A protein surface that mixes acidic and basic side chains with only a few nonpolar footholds is awkward to bind: a partner has to complement each charge without crowding a like one, and replace the hydrogen bonds that water supplied. The toxin HicA from Actinomycetes posed this problem for a nanobody.

Target sequence: MGNEYQKSLKVLFKKLESEQGARIETRRKGWMIYPPDTSRSAVMIHKTPSDRRAWANMLSELRRSGFTV

Starting nanobody: QVQLQESGGGLVQAGGSLRLSCAASGSIFSIDRYGWYRQAPGKEREFVAAIRSNGITVYRDSVKGRFTISRDNAKNTVYLQMNSLKPEDTAVYYCAASYRRRGGFENYWGQGTQVTVSS

In silico complex, binder last:
């Protein structure tokens, strides 16, 4: 199990919630990240990264939804 | 339908304080979260603070320790106490009431109240 990945997610999620107003809901295979501005797209984050680019791709999706990451 | 009415904005000198109020009315049972956003001219609207129905609060980092969001459920009113104000806090402040819908969350918005902080 990727403990470093999960620890990094916890840090990221805290920043998204506490600094940027995200609401995060648990899904069976991960989490849904809802931006505070509802006109922007939600981002699905998976528990299991698909490859080593998964982190960078996730950050890009979050930026497209208006987050600063 | 939810209606939000902000009040308490104005002109204040740097270092001063203001308290914003947002009175909510209408179909408020479904409101998951109240929040404050702000928008300065030429800039995008930005998140300031929110309070969830369970009492959890969230703040933008630049306002932590200076701003406090609170709510009075009996009066259906949300407050933003703004202390140690800076010129950078100058903006129109909007109250938002957020509710859960299929596919995510949506907001009702107030019309805004101007806060101007002079140096």
């Amino acid at each position: 199990m990727g403990n470093e990945y999960q620890k990094s997610l916890k840090v990221l999620f805290k920043k998204l919630e506490s600094e940027q107003g995200a609401r995060i809901e648990t899904r069976r295979k991960g989490w849904m990240i809802y931006p505070p501005d509802t006109s922007r797209s939600a981002v699905m984050i998976h528990k299991t990264p698909s490859d080593r680019r998964a982190w960078a791709n996730m950050l890009s999706e979050l930026r497209r939804s208006g987050f600063t990451v | 339908q939810v209606q939000l009415q902000e009040s308490g904005g104005g002109l204040v000198q740097a270092g001063g304080s203001l308290r914003l109020s947002c009175a909510a009315s209408g179909s408020i049972f479904s409101i998951d979260r109240y929040g404050w956003y702000r928008q300065a001219p030429g800039k995008e609207r930005e998140f300031v603070a929110a309070i969830r129905s369970n009492g959890i609060t969230v703040y933008r980092d630049s306002v932590k320790g200076r701003f406090t969001i609170s709510r009075d459920n009996a009066k259906n009113t949300v407050y933003l106490q703004m202390n140690s104000l800076k010129p950078e806090d100058t903006a129109v402040y909007y109250c938002a009431a957020s509710y859960r819908r299929r596919g995510g969350f949506e907001n009702y918005w107030g019309q805004g109240t101007q806060v101007t902080v002079s140096s």

All structures and outcomes here were computed from models of the interface, and none was measured. Residues are numbered sequentially along each chain, not by an antibody scheme. Every mutation was in the binder, and each design was built on and compared with the baseline, the best design up to that point. The first baseline, the starting nanobody, could not be placed reliably on HicA.

## Design 1: F105Y

F105Y, in the CDR3 loop, was predicted to be harmless but brought no gain. It added a hydroxyl to an aromatic ring, yet the nanobody's position remained uncertain, and the baseline stood.

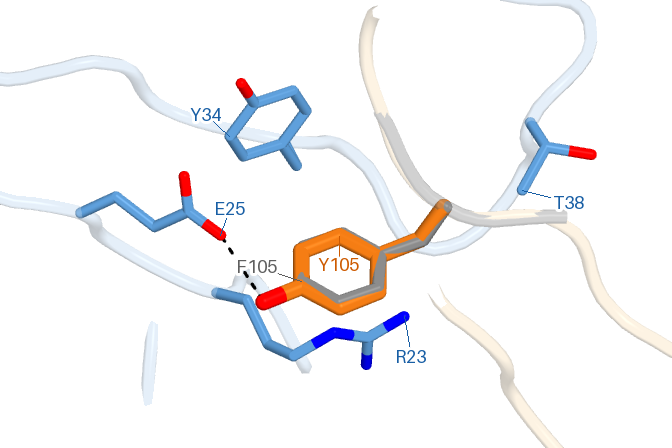
F105Y, with the old side chain in gray, the new one in orange, and target residues Arg23, Glu25, Tyr34 and Thr38 in blue. In every panel, a dashed line is a polar contact in that particular model; the discussion ignores those that don't recur across predictions.

## Design 2: R52Q/F105Y/N107S

R52Q/F105Y/N107S was predicted to be helpful and became the baseline. A defined complex emerged, in which binder Tyr105 lay against the target's strand residues Arg23, Glu25 and Tyr34 and hydrogen-bonded to Glu25. In CDR2, Gln52 grazed target Arg23, while Ser107 in CDR3 brushed target Pro36 and Thr38.

Removing an arginine near target Arg23 may have eased repulsion. However, the credit could not be divided, and the tyrosine alone had not been enough.

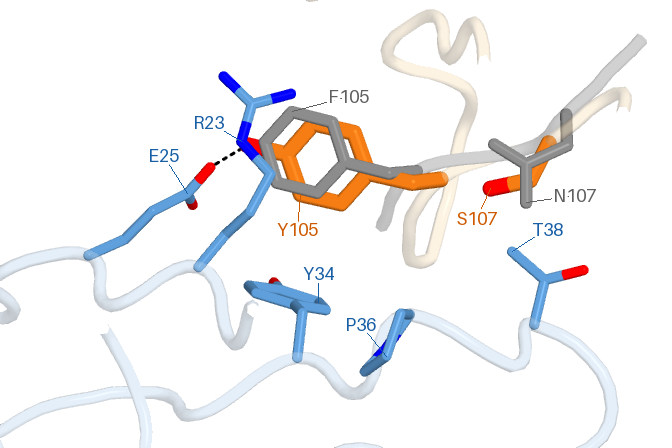
F105Y and N107S beside target Arg23, Glu25, Tyr34, Pro36 and Thr38.

## Design 3: D32E/G103I/Y105N

The combination D32E/G103I/Y105N was predicted to be very harmful. In the baseline, CDR1's Asp32 formed a salt bridge with target Arg23, and CDR3's Gly103 skimmed target Tyr34. Lengthening the acid, enlarging the glycine and removing the binder's Tyr105 ring left no dependable binding arrangement. Any of the three could have contributed.

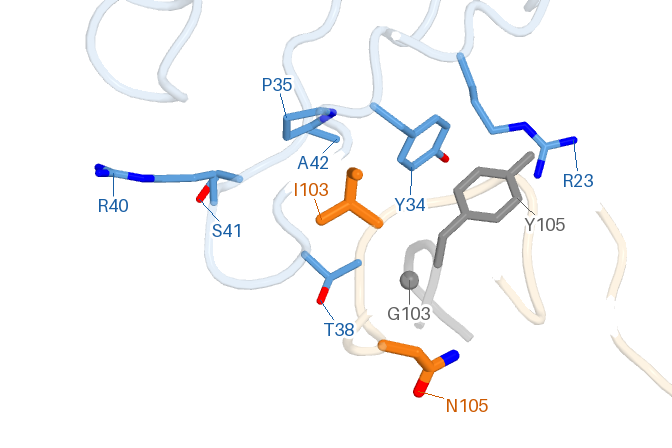
Y105N and G103I laid onto the earlier design's pose, near target residues including Arg23, Tyr34 and Thr38.

## Design 4: Y99L

Y99L was predicted to be helpful, and it was carried forward. Neither tyrosine nor leucine at this CDR3 position kept up contact with HicA, although framework Glu44 gained a hydrogen bond to target Thr68. The smaller side chain may have let the loop settle differently, but no local contact explained the gain.

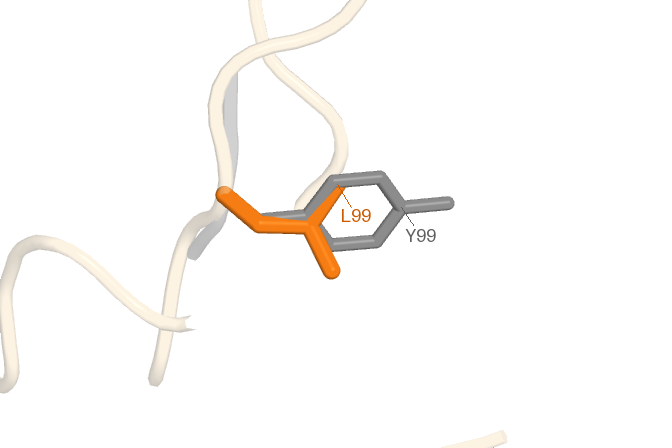
Y99L, with no target residue near enough to be drawn.

## Design 5: Q52Y/R100N/S107G

Together, Q52Y/R100N/S107G were predicted to be severely harmful. Binder Arg100 had formed a salt bridge with target Glu25, which neutral asparagine could not reproduce. The other two mutations replaced small contacts, putting a bulky ring in CDR2 and a flexible glycine in CDR3. The complex became too uncertain to separate their effects.

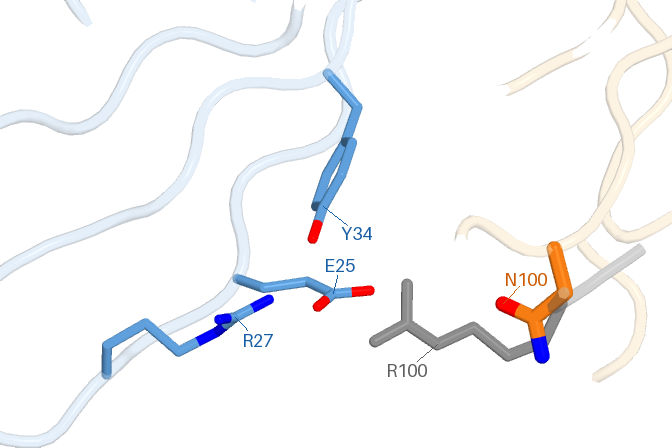
R100N with target Glu25, Arg27 and Tyr34.

## Design 6: Y105Q

On its own, Y105Q was predicted to be very harmful, leaving the nanobody without a convincing docked position. Glutamine can hydrogen-bond, but it lacks the flat ring that had rested on target Arg23, Glu25 and Tyr34. This suggested that the patch needed a broad packing surface as well as a polar group.

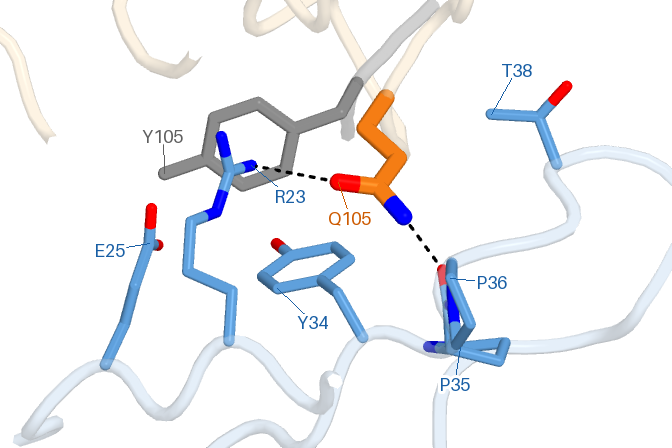
Y105Q among target residues including Arg23, Glu25 and Tyr34.

## Design 7: G104I

G104I was predicted to be strongly harmful. The CDR3 glycine had lightly touched target Tyr34, whereas isoleucine made no lasting contact. Binder Ser98 lost its hydrogen bond to target Arg23, and new packing between framework Phe47 and target Glu19 did not compensate. A branched side chain may have disfavored a loop shape open to glycine.

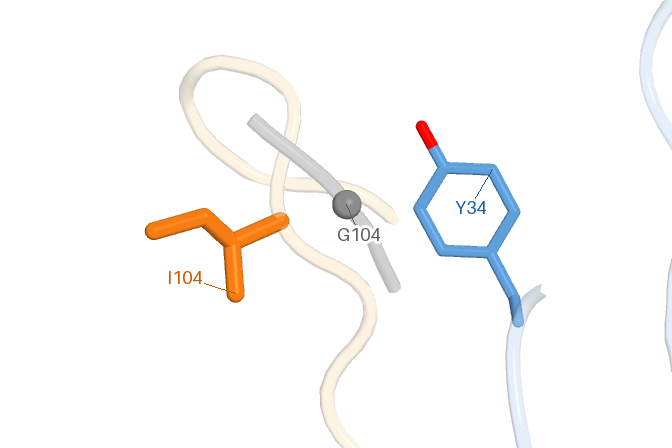
G104I next to target Tyr34.

## Design 8: R100H

The CDR3 mutation R100H was predicted to be very harmful. The arginine had sat near the like charge of target Arg27, but had also paired with target Glu25. Histidine, shorter and mostly neutral, scarcely reached that glutamate, and framework Trp109 lost its packing against target Pro36. The salt bridge apparently outweighed the nearby repulsion.

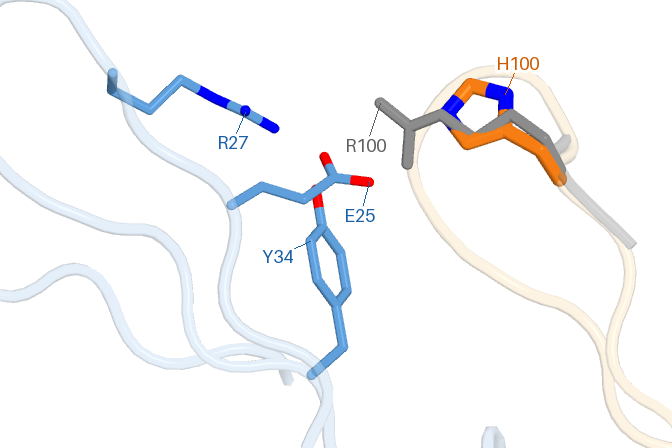
R100H near target Glu25, Arg27 and Tyr34.

## Design 9: D32R/Y105R/E106T

D32R/Y105R/E106T was predicted to be severely harmful, and no trustworthy complex remained. Two partners of target Arg23, binder Asp32 and Tyr105, became arginines themselves. Binder Glu106, which had only grazed target Thr38, lost its negative charge. Repulsion was a plausible cause, although losing the tyrosine ring might have sufficed.

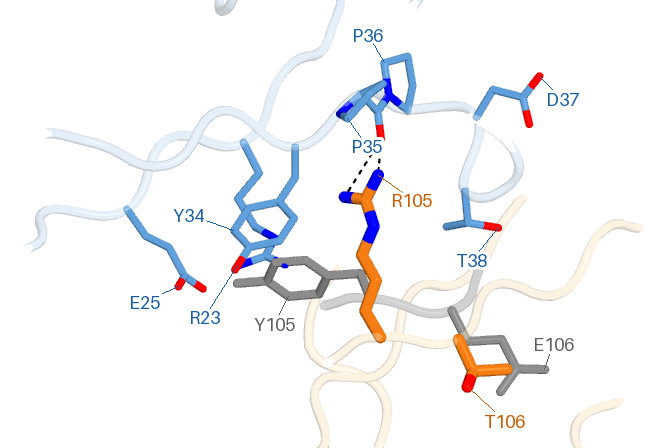
Y105R and E106T with target residues including Arg23, Glu25, Tyr34 and Thr38.

## Design 10: I56Y

In CDR2, I56Y was predicted to be helpful and joined the baseline. Isoleucine had made no consistent contact, whereas tyrosine packed against Glu17 on the target's helix and hydrogen-bonded to it. Binder Val58 also gained packing on that glutamate. The longer, hydroxyl-tipped side chain seemed to anchor this edge, offsetting two lost hydrogen bonds: binder Glu44 to target Thr68, and binder Ser98 to target Arg23.

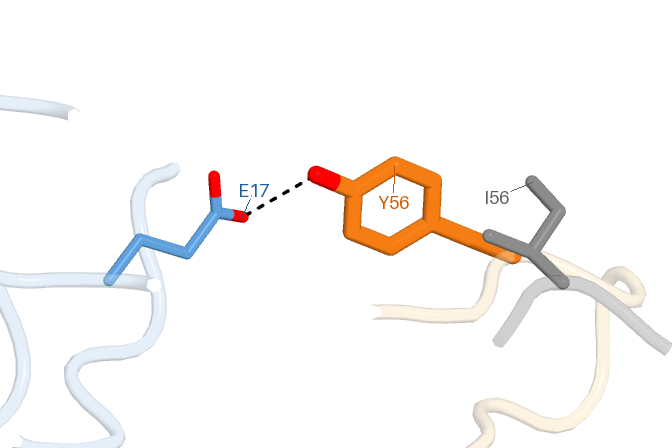
I56Y beside target Glu17.

## Design 11: S107I

S107I was predicted to be very harmful. In this baseline, binder Ser107 made a backbone hydrogen bond to target Thr38, but with isoleucine the nanobody had no reliable placement. Even a backbone contact can depend on the side chain, and added bulk may have prevented close approach to this target loop.

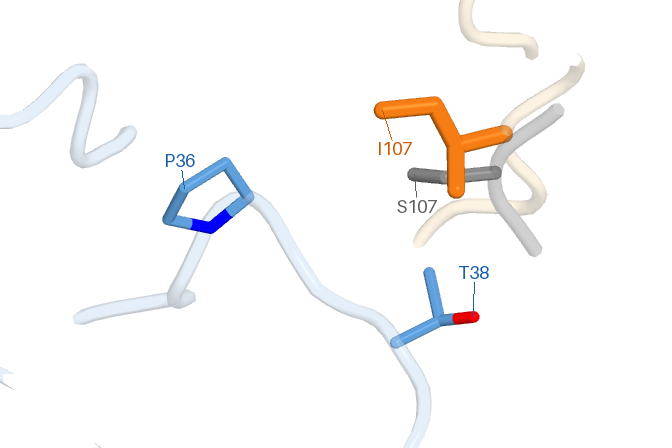
S107I beside target Pro36 and Thr38.

## Design 12: V58Y

The CDR2 mutation V58Y was predicted to be strongly harmful. Valine had nestled against target Glu17 and Ser18, while tyrosine held neither. Binder Tyr56 also lost its hold on Glu17, and binder Tyr105 lost a hydrogen bond to target Arg23, although binder Ser98 regained one. The larger ring probably shifted the wider interface.

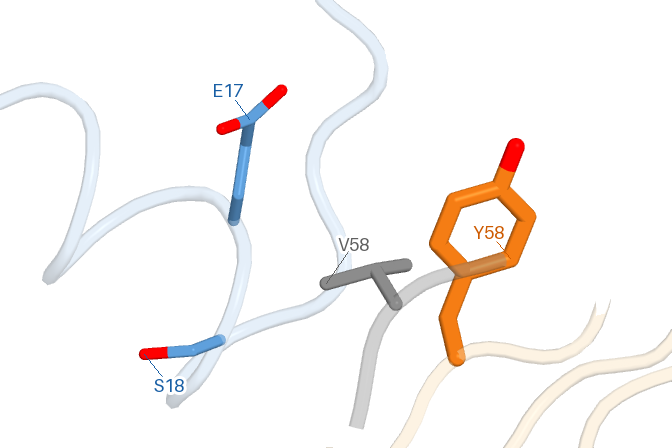
V58Y with target Glu17 and Ser18.

## Design 13: Y56H

Y56H was predicted to be harmful. Histidine kept neither the packing nor the hydrogen bond that tyrosine had made with target Glu17. It too is aromatic and polar, so its shorter reach was a likely explanation.

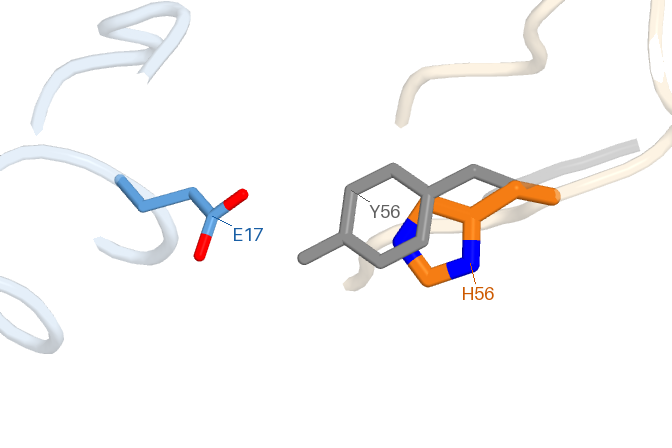
Y56H beside target Glu17.

## Design 14: Y56G/V58Y/G104A

As a set, Y56G/V58Y/G104A was predicted to be very harmful. Binder Gly56 lost touch with target Glu17, as did binder Ala104 with target Tyr34. Here binder Tyr58 did pack against target Glu17 and Ser18, so the ring could fit in some settings.

The framework, however, lost three contacts: Phe47's packing on target Ser18, Arg60's hydrogen bond to the backbone of target Glu19, and Asp61's salt bridge with target Lys14. Asp61 instead approached the like charge of Glu19. A hydrogen bond gained between binder Ser107 and target Thr38 did not make up the difference.

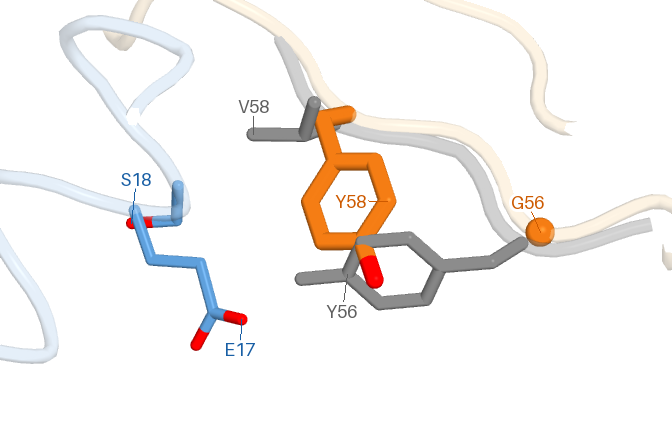
V58Y and Y56G near target Glu17 and Ser18, with the old binder laid onto the new pose.

## Design 15: R33D

Reversing a CDR1 charge with R33D was predicted to be severely harmful. Binder Arg33 had hydrogen-bonded to the backbone of target Gly21 and lain against target Arg23. Charge alone might recommend an acid there, yet aspartate left the complex poorly defined. Arginine's length and hydrogen-bond donors probably mattered more.

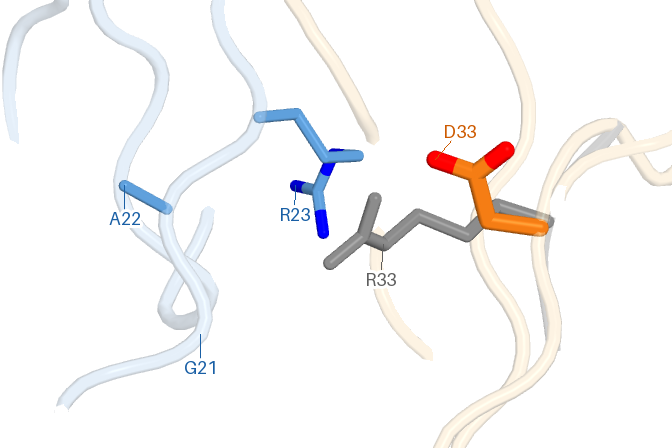
R33D with target Gly21, Ala22 and Arg23.

## Design 16: Q52T

Q52T was predicted to be very harmful. Threonine gave up only a glancing contact with target Arg23, but binder Tyr56 and Val58 both lost their contacts with target Glu17. The returning hydrogen bond from binder Ser98 to Arg23 did not compensate. Glutamine may have helped to position CDR2.

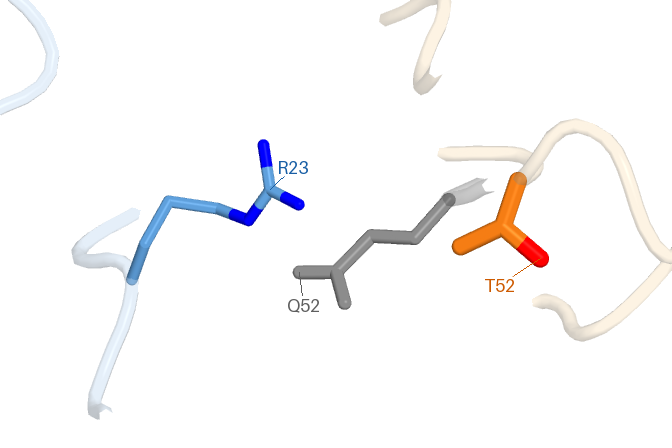
Q52T near target Arg23.

## The resulting nanobody

The best overall was design 10, carrying R52Q/I56Y/Y99L/F105Y/N107S. It was predicted to be far better than the start, with moderate confidence in its modelled interface.

Final sequence: QVQLQESGGGLVQAGGSLRLSCAASGSIFSIDRYGWYRQAPGKEREFVAAIQSNGYTVYRDSVKGRFTISRDNAKNTVYLQMNSLKPEDTAVYYCAASLRRRGGYESYWGQGTQVTVSS

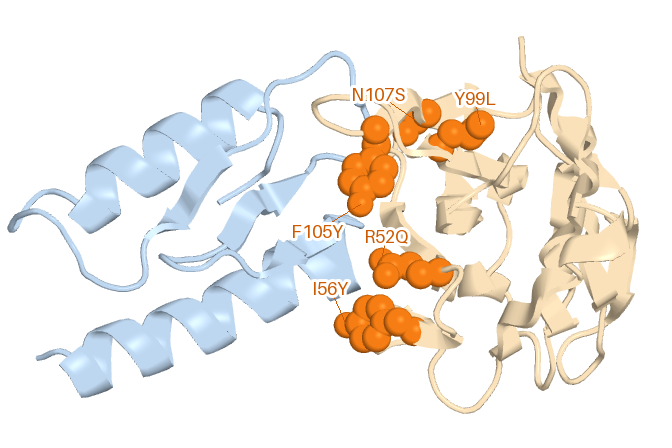
The whole final complex, with the target in pale blue, the binder in pale orange and side chains that differ from the start as orange spheres.

Against HicA's strands, the predictions favored a hydroxyl-bearing ring at binder position 105, covering target Arg23, Glu25 and Tyr34. They also favored long, basic side chains at binder positions 100 and 33, reaching target Glu25 and the Gly21 backbone respectively. Binder Asp32 supplied an acid for target Arg23, though it was never changed alone.

At the helix, they favored binder Tyr56 for reach and compact Val58 for packing on target Glu17. The framework contributed too, with Phe47, Arg60 and Asp61 along the helix, and Tyr37 and Trp109 against target Pro36. Gln52, Leu99, Gly104 and Ser107 in the binder were preferred despite little or no side-chain contact.

The predictions argued against added bulk at binder positions 58, 104 and 107, against shorter side chains at 33, 52, 56, 100 and 105, and against choosing a residue by neighboring charge alone.